# A nanobody against a CsbD-like protein

The surface covered by the nanobody was mostly helical, a patch of leucine side chains interspersed with acidic residues and lysines, together with the tip of the N-terminus. It belonged to a CsbD-like domain-containing protein from Bacteroidota.

Target sequence: MDKLQLKGKWNQLKGAVKQEWADLTDDDLLYVEGKEDELLGRIQEKTGKAKDELLTWLDKKIKDLD

Starting nanobody: QVQLVESGGGLVQAGGSLRLSCAASRSILRNSNIGWYRQAPGKQRELVADITSRGSTNYADSVKGRFTIARDNAKNTAYLQMNSLKPEDTAVYYCNARHEIFTSYELWGQGTQVTVSS

Modelled complex:
């Protein structure tokens, strides 16, 4: 999945993220094209999860949307 | 946590072939650009080949037509087939993975030695 496909699917993924980690807010999960690393950083900071753990989870959810 | 592990290096005569493998410990490569780099003593690390998540490939001019990069996402593995090896191909070969969306996430392997004797 490239950045264009993620941009179009983020609202679906955001729902899954909030279900998994209920303390994340809409502001935490604000998607800005070109700022994807900052988005990952905010998720990491609030969840305490390592980047590789978060990316493994996200890649699985992205795969499930294909 | 996630590790890239290279294998398949060794000593080979000029004109020979080797196949390098790069295995990931988790299913992270699906959305990553995977690359092979090499570094000879006293030289800077250089890109040899890379492959995108969609399968698009790019090769250094010095290896084009001799090397082939491939990926197997189901096995979390990438490969570099090296044919018609030359002494100047002697280097440590490194696998790299960089996430295509979250581009600050990048992994390097420890490297595998390839030595091509004349």
């Amino acid at each position: 999945m490239d950045k264009l496909q993620l941009k179009g699917k983020w609202n679906q993924l955001k729902g899954a993220v909030k279900q998994e980690w209920a303390d994340l807010t809409d502001d935490d999960l604000l998607y800005v094209e070109g700022k994807e690393d900052e988005l990952l950083g905010r998720i990491q900071e609030k969840t305490g999860k390592a980047k590789d753990e978060l990316l493994t989870w996200l890649d699985k959810k992205i795969k499930d949307l294909d | 946590q996630v590790q890239l592990v290279e294998s398949g290096g060794g000593l080979v005569q000029a004109g020979g072939s080797l196949r390098l493998s790069c295995a990931a410990s988790r299913s992270i490569l699906r959305n990553s650009n995977i690359g092979w780099y090499r570094q000879a003593p006293g030289k800077q690390r250089e890109l040899v080949a890379d492959i995108t998540s969609r399968g698009s490939t790019n090769y250094a001019d010095s290896v084009k037509g001799r090397f082939t990069i491939a990926r197997d996402n189901a096995k979390n593995t990438a490969y570099l087939q090296m044919n018609s090896l030359k002494p100047e191909d002697t280097a440590v070969y490194y696998c790299n993975a960089r996430h295509e969306i979250f581009t600050s996430y990048e992994l390097w392997g420890q490297g595998t030695q390839v030595t091509v004797s004349s």

All structures and binding effects were computed, and none was checked by experiment. Residues are numbered sequentially along each chain, without an antibody numbering scheme. Every substitution was made in the binder, starting from the best design so far, called the parent, and was carried forward only if the new design improved on that parent.

## CDR1 and the target's N-terminus

Design 1 introduced N31->L in CDR1 and was predicted to come out ahead of its parent, the starting nanobody. The asparagine had hydrogen-bonded to target D59 and the backbone of target M1. Leucine gave up those bonds and rested against both residues, while binder R30 gained a hydrogen bond to the D59 backbone. Nonpolar contact and the neighboring bond may have outweighed the loss. This design became the parent.

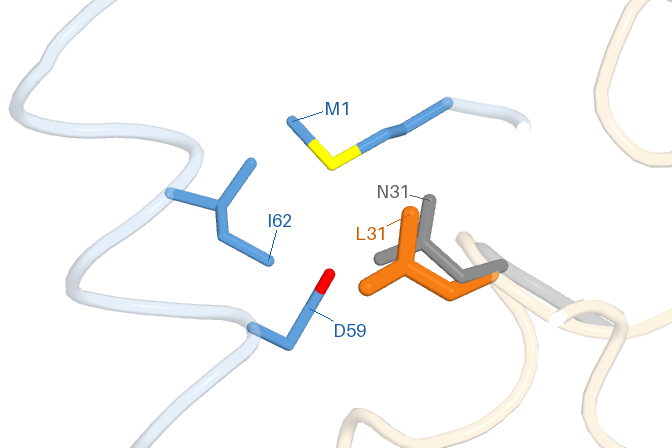
N31->L beside target M1, D59 and I62, with the old side chain gray, the new one orange and target residues blue. The close-ups each come from a single predicted structure, whose polar contacts are dashed; only those that persist from model to model count as bonds in the text.

## CDR3 and the helical face

Design 2 combined S27->N with F102->K, and the predicted effect was to reduce binding sharply. Binder S27 had only grazed the target, whereas F102 in CDR3 lay against target E36, L40, L55 and L58. The variant could not be placed reliably. A charge among those leucines was the likelier cause, although the substitutions were not separated.

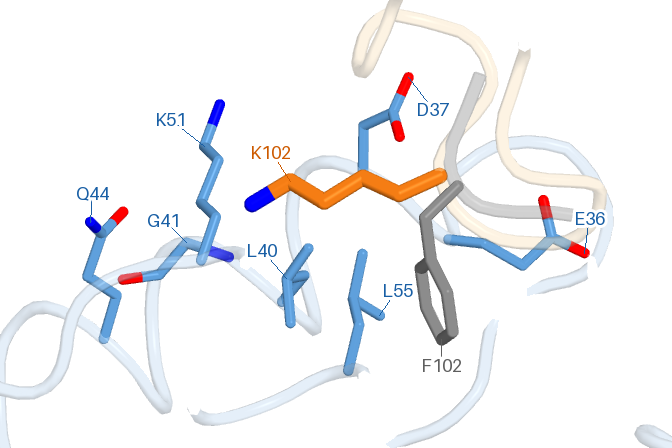
F102->K, overlaid on the parent's pose, near target E36, L40 and L55.

Design 3 carried S104->T and Y105->F, and its computed affinity was essentially unchanged. Threonine preserved serine's hydrogen bonds to target D37 and K51, and phenylalanine covered target K51, D52 and L55 as tyrosine had. The tyrosine hydroxyl therefore appeared dispensable. The parent was retained.

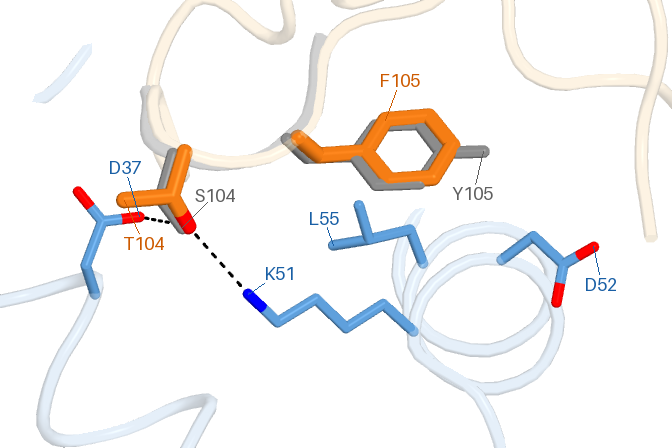
S104->T and Y105->F with target D37, K51, D52 and L55.

Following Y105->L in design 4, the target was expected to be bound far worse than by the parent. No dependable model of the complex emerged. Since phenylalanine had been tolerated here, the surface formed by target K51, D52 and L55 probably needed a broad, flat ring, which branched leucine could not supply.

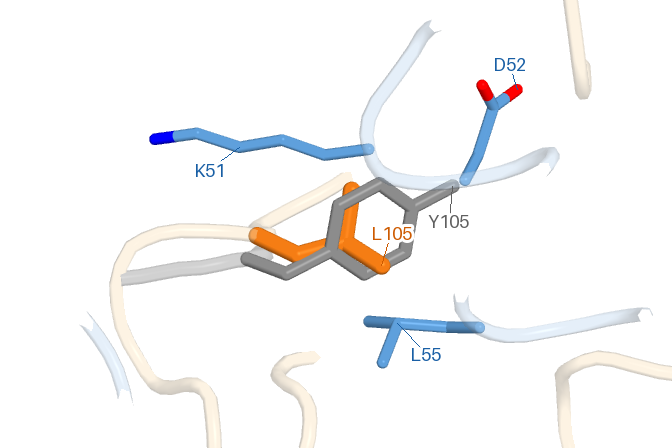
Y105->L beside target K51, D52 and L55.

Design 5, with E100->Y and F102->K, was predicted to fall far behind the parent. Binder E100 had merely brushed target M1, D2 and K3, while F102 sat among the target's leucines. The variant had no convincing placement. Suspicion fell on the lysine it shared with design 2, though the new tyrosine could have contributed.

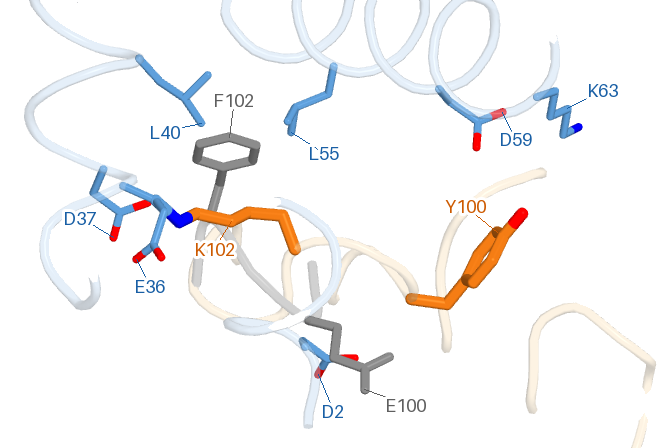
E100->Y and F102->K with target residues including D2, E36, L40 and L55.

What I101->Y did to modeled binding in design 6 was reduce it. Isoleucine had nestled against target M1, D2, K3, L6 and E36. Tyrosine kept only L6 and reached target I62, which binder L31 now also met, and the salt bridge from binder R54 to target D2 disappeared. The larger ring seemed to fit poorly beside the target's N-terminal segment.

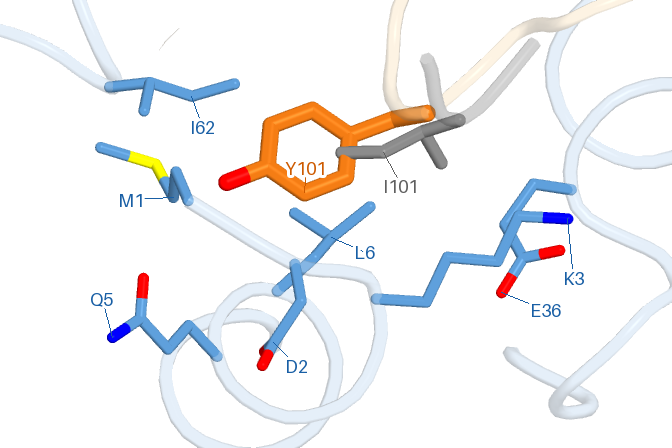
I101->Y among target M1, D2, K3, L6, E36 and I62.

Predicted affinity after F102->R, the only substitution in design 7, turned out far lower. The binding arrangement was too uncertain to yield new contacts, but this design isolated position 102. Arginine is long and ends in a flat group, yet that group is charged, and removing it from water beside target L40, L55 and L58 would probably be costly.

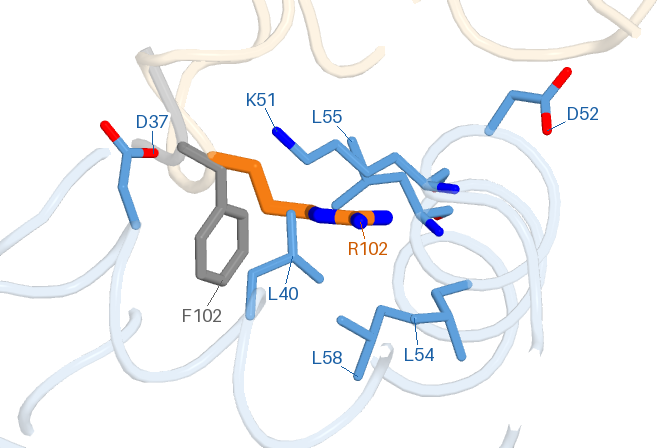
F102->R, overlaid on the parent's pose, near target D37, L40, L55 and L58.

With I101->V in design 8, the target was expected to be bound about as well as by the parent. The shorter valine held on to target K3, L6 and E36 but released M1 and D2, while binder S53 gained a hydrogen bond to the target M1 backbone. A smaller aliphatic residue apparently sufficed, but it was not adopted.

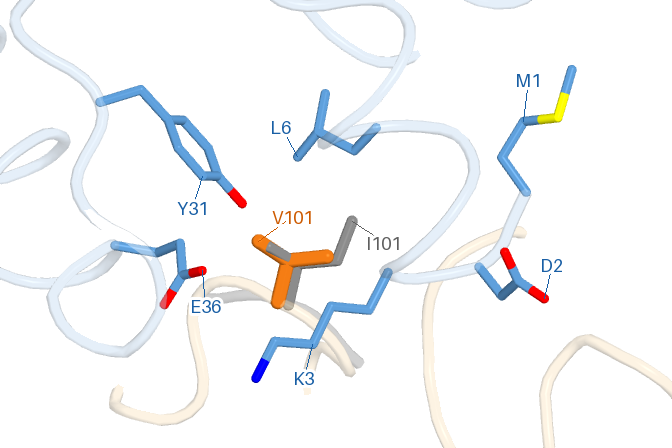
I101->V among target M1, D2, K3, L6 and E36.

## The loops along the charged rim

Design 9 combined R30->D, E100->L and T103->R, and it was computed to trail the parent. Binder position 30 exchanged a salt bridge and hydrogen bond with target D59 for a salt bridge with target K63, and position 100 remained peripheral. R103 kept the backbone hydrogen bond to target D37, but lost threonine's side-chain bond and brought positive charge near target K3. Binder I101 also withdrew from target D2 and K3. Repulsion and lost contacts plausibly outweighed a new bond from binder H99 to target D59.

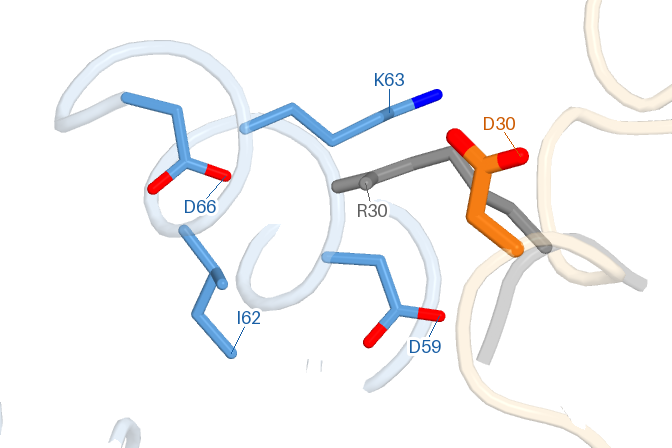
R30->D beside target D59, I62, K63 and D66.

In design 10, the effect of L31->I with F102->H was to reduce predicted binding greatly. The parent's side chains had met target M1 and D59 and the leucine patch, respectively, but the variant's position could not be established. Histidine's smaller, more polar ring may have suited the leucines poorly, although the altered branching at binder position 31 could also have mattered.

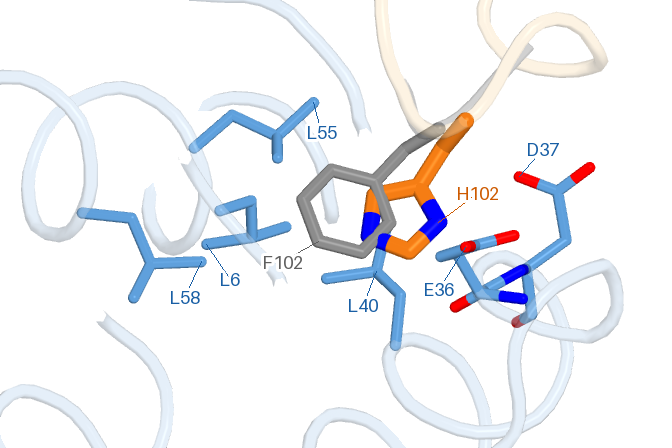
F102->H, overlaid on the parent's pose, near target E36, L40, L55 and L58.

Design 11 carried S27->H, L31->N and R54->S, and its modeled affinity was lower. H27 only skimmed target D59, the restored N31 recovered its hydrogen bonds to target M1 and D59, and S54 gave up the salt bridge to target D2. The result agreed with the earlier preference for leucine at 31, but could not be assigned to one substitution.

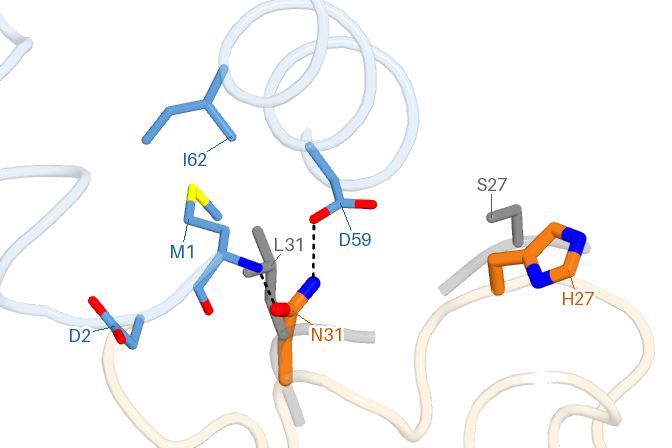
L31->N and S27->H with target M1, D2, D59 and I62.

After I101->V and S104->G in design 12, the target was predicted to be held about as well as by the parent, which stayed in place. Valine again met target K3, L6 and E36. Glycine lost serine's side-chain hydrogen bonds to target D37 and K51 but retained the backbone bond to D37, suggesting that the main chain did the useful work at 104.

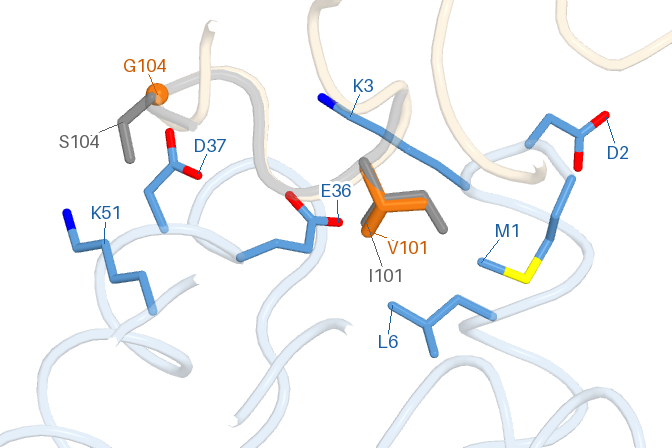
I101->V and S104->G with target residues including K3, L6, D37 and K51.

Design 13 brought together R30->T, I101->L and Y105->F, and it was predicted to come out far ahead of the parent. Threonine replaced arginine's salt bridge to target D59 with hydrogen bonds from both its backbone and side chain, and lay against target I62 and K63. Binder S27 now bonded to target D59 and K63 and touched K60. Of isoleucine's contacts, L101 kept only target L6, while F105 preserved those of tyrosine.

Binder L31 lost touch with target M1, and the salt bridge from binder R54 to target D2 broke. Closer seating of CDR1 on the helix probably more than compensated, although no substitution could be credited alone. All three passed into the new parent.

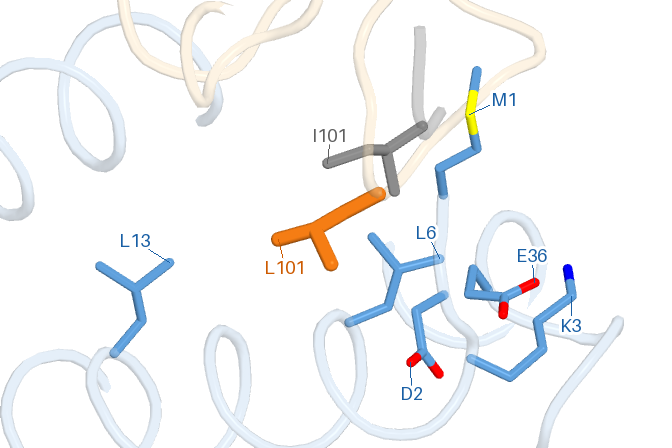
I101->L among target M1, D2, K3, L6, L13 and E36.

## The hydrophobic patch and its flanks

The pairing of R54->N and F102->W in design 14 reduced computed binding. In the parent, R54 had hydrogen-bonded to target Q5, and F102 had contacted target W10, E36, L39, L40 and L55. Asparagine lost the Q5 bond. Tryptophan kept the ring's contacts and added target D37, L58 and a hydrogen bond to the E36 backbone. The contacts alone did not explain the decline.

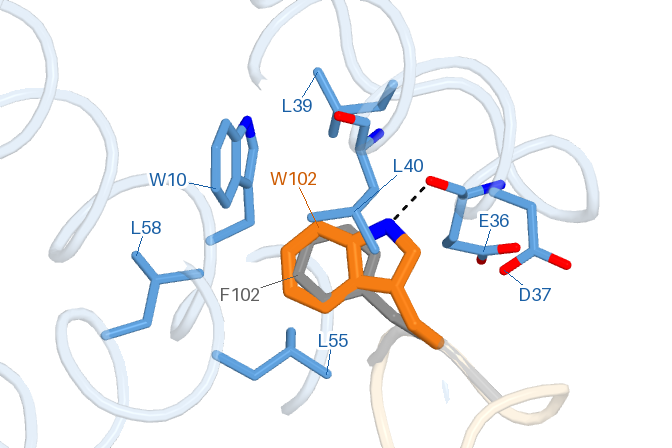
F102->W among target W10, E36, D37, L39, L40, L55 and L58.

Predicted affinity following S27->Y in design 15 was much lower. Serine's hydrogen bonds to target D59 and K63 gave way to glancing contact with target L55, T56 and D59. Binder L29 and T30 also lost their bonds to D59, although binder H99 gained one. The bulky ring apparently kept CDR1 from settling against the helix.

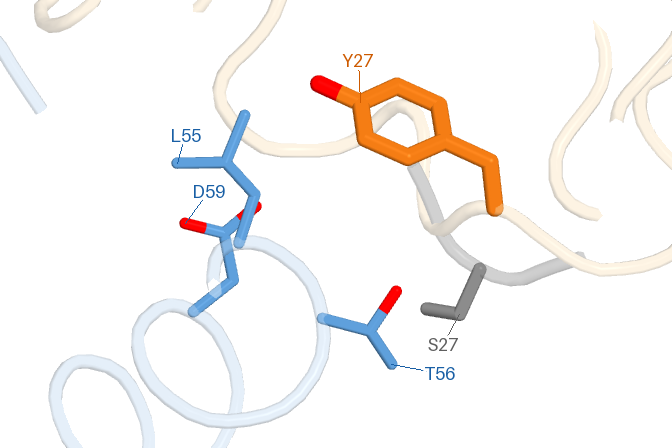
S27->Y near target L55, T56 and D59, with the parent overlaid on the new pose.

Following R54->S and S104->G in design 16, the target was expected to be bound better than by the parent. S54 gave up the bond to target Q5 and found no lasting partner, and G104 kept only the backbone bond to target D37. Binder E100 gained a hydrogen bond to the backbone of target M1. Smaller side chains may have let the loops settle more favorably, though the contributions were not separated. This design became the parent.

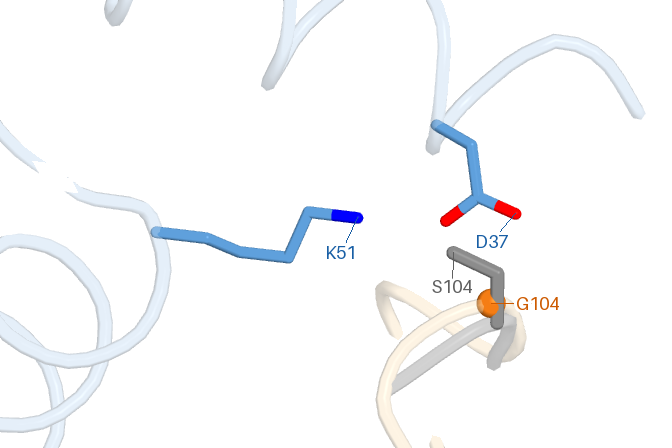
S104->G beside target D37 and K51.

## CDR1 and the helix around target D59

Design 17 applied S27->Y to this new parent and was predicted to land far behind it. Tyrosine forfeited serine's bonds to target D59 and K63 and made only slight contact with T56 and D59. Binder L29 and T30 each lost a bond to D59, and T30 left target I62. As in design 15, a new bond from binder H99 to D59 seemed insufficient to offset the disturbed loop.

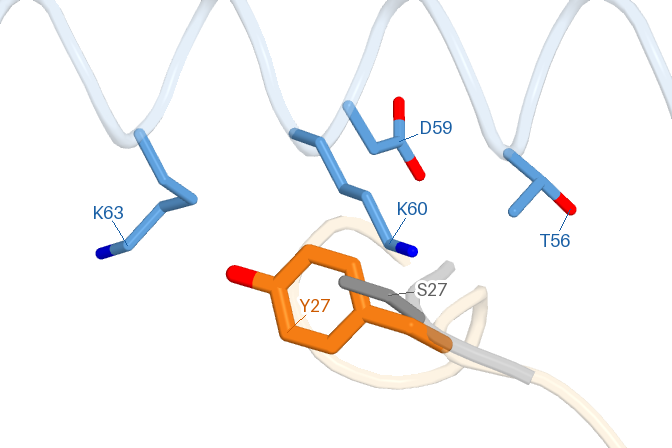
S27->Y beside target T56, D59, K60 and K63.

What I28->N and E100->Q did in design 18 was weaken predicted binding severely. Isoleucine had leaned on target L55 and T56, whereas asparagine scarcely reached T56 and D59. Glutamine preserved the bond to the target M1 backbone. The binder shifted, so that its V2 left target D52 and its S27 lost the bond to target D59, despite new contacts such as a salt bridge from binder R26 to D52. Losing the nonpolar support at 28 was the likelier cause.

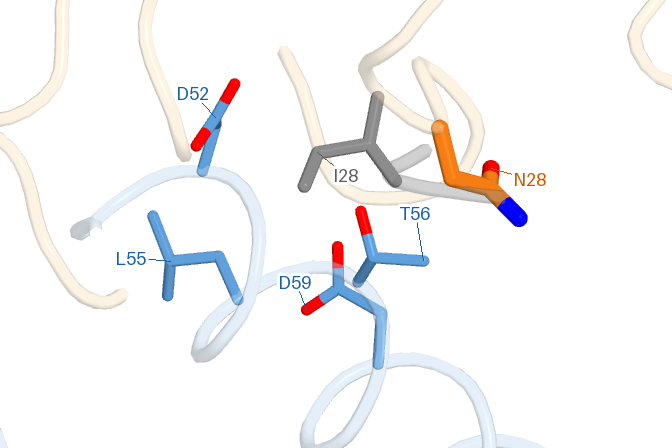
I28->N near target D52, L55, T56 and D59.

## The interface as a whole

Design 16 was the best overall, with a confidently modeled interface and predicted binding far better than that of the starting nanobody. It carried R30->T, N31->L, R54->S, I101->L, S104->G and Y105->F.

Final sequence: QVQLVESGGGLVQAGGSLRLSCAASRSILTLSNIGWYRQAPGKQRELVADITSSGSTNYADSVKGRFTIARDNAKNTAYLQMNSLKPEDTAVYYCNARHELFTGFELWGQGTQVTVSS

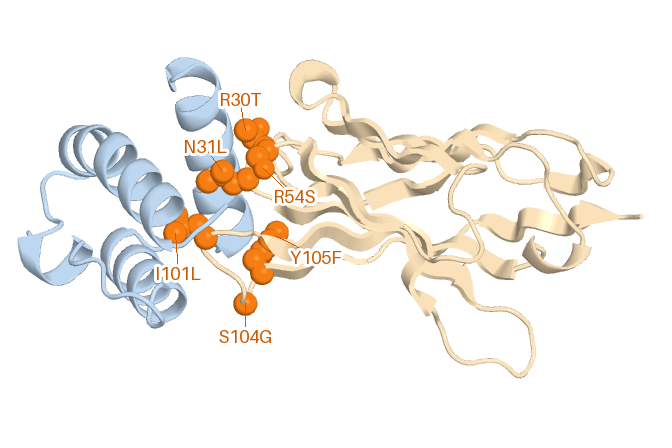
The final complex, with the target pale blue, the binder pale orange and side chains that differ from the start as orange spheres.

In CDR3, the predictions favored phenylalanine at 102 against target W10, L39, L40, L55 and L58, an aromatic ring at 105 over target K51, D52 and L55, and an aliphatic residue at 101 beside target L6. Binder positions 103 and 104 held target D37 through their backbones, and glycine was enough at 104.

In CDR1, they favored the small hydroxyl-bearing S27 and T30 for hydrogen bonds to target D59. These were supported by nonpolar I28 against target L55 and T56, and by binder L31 against target M1 and I62.

The predictions argued most directly against arginine at binder position 102, leucine at 105, and tyrosine at 27 or 101. Lysine, histidine or tryptophan at 102, arginine at 103 and asparagine at 28 were also disfavored, though only in combination with other substitutions. Overall, the models preferred a well-fitted hydrophobic center bordered by hydrogen bonds from short side chains and the backbone, even at the expense of salt bridges.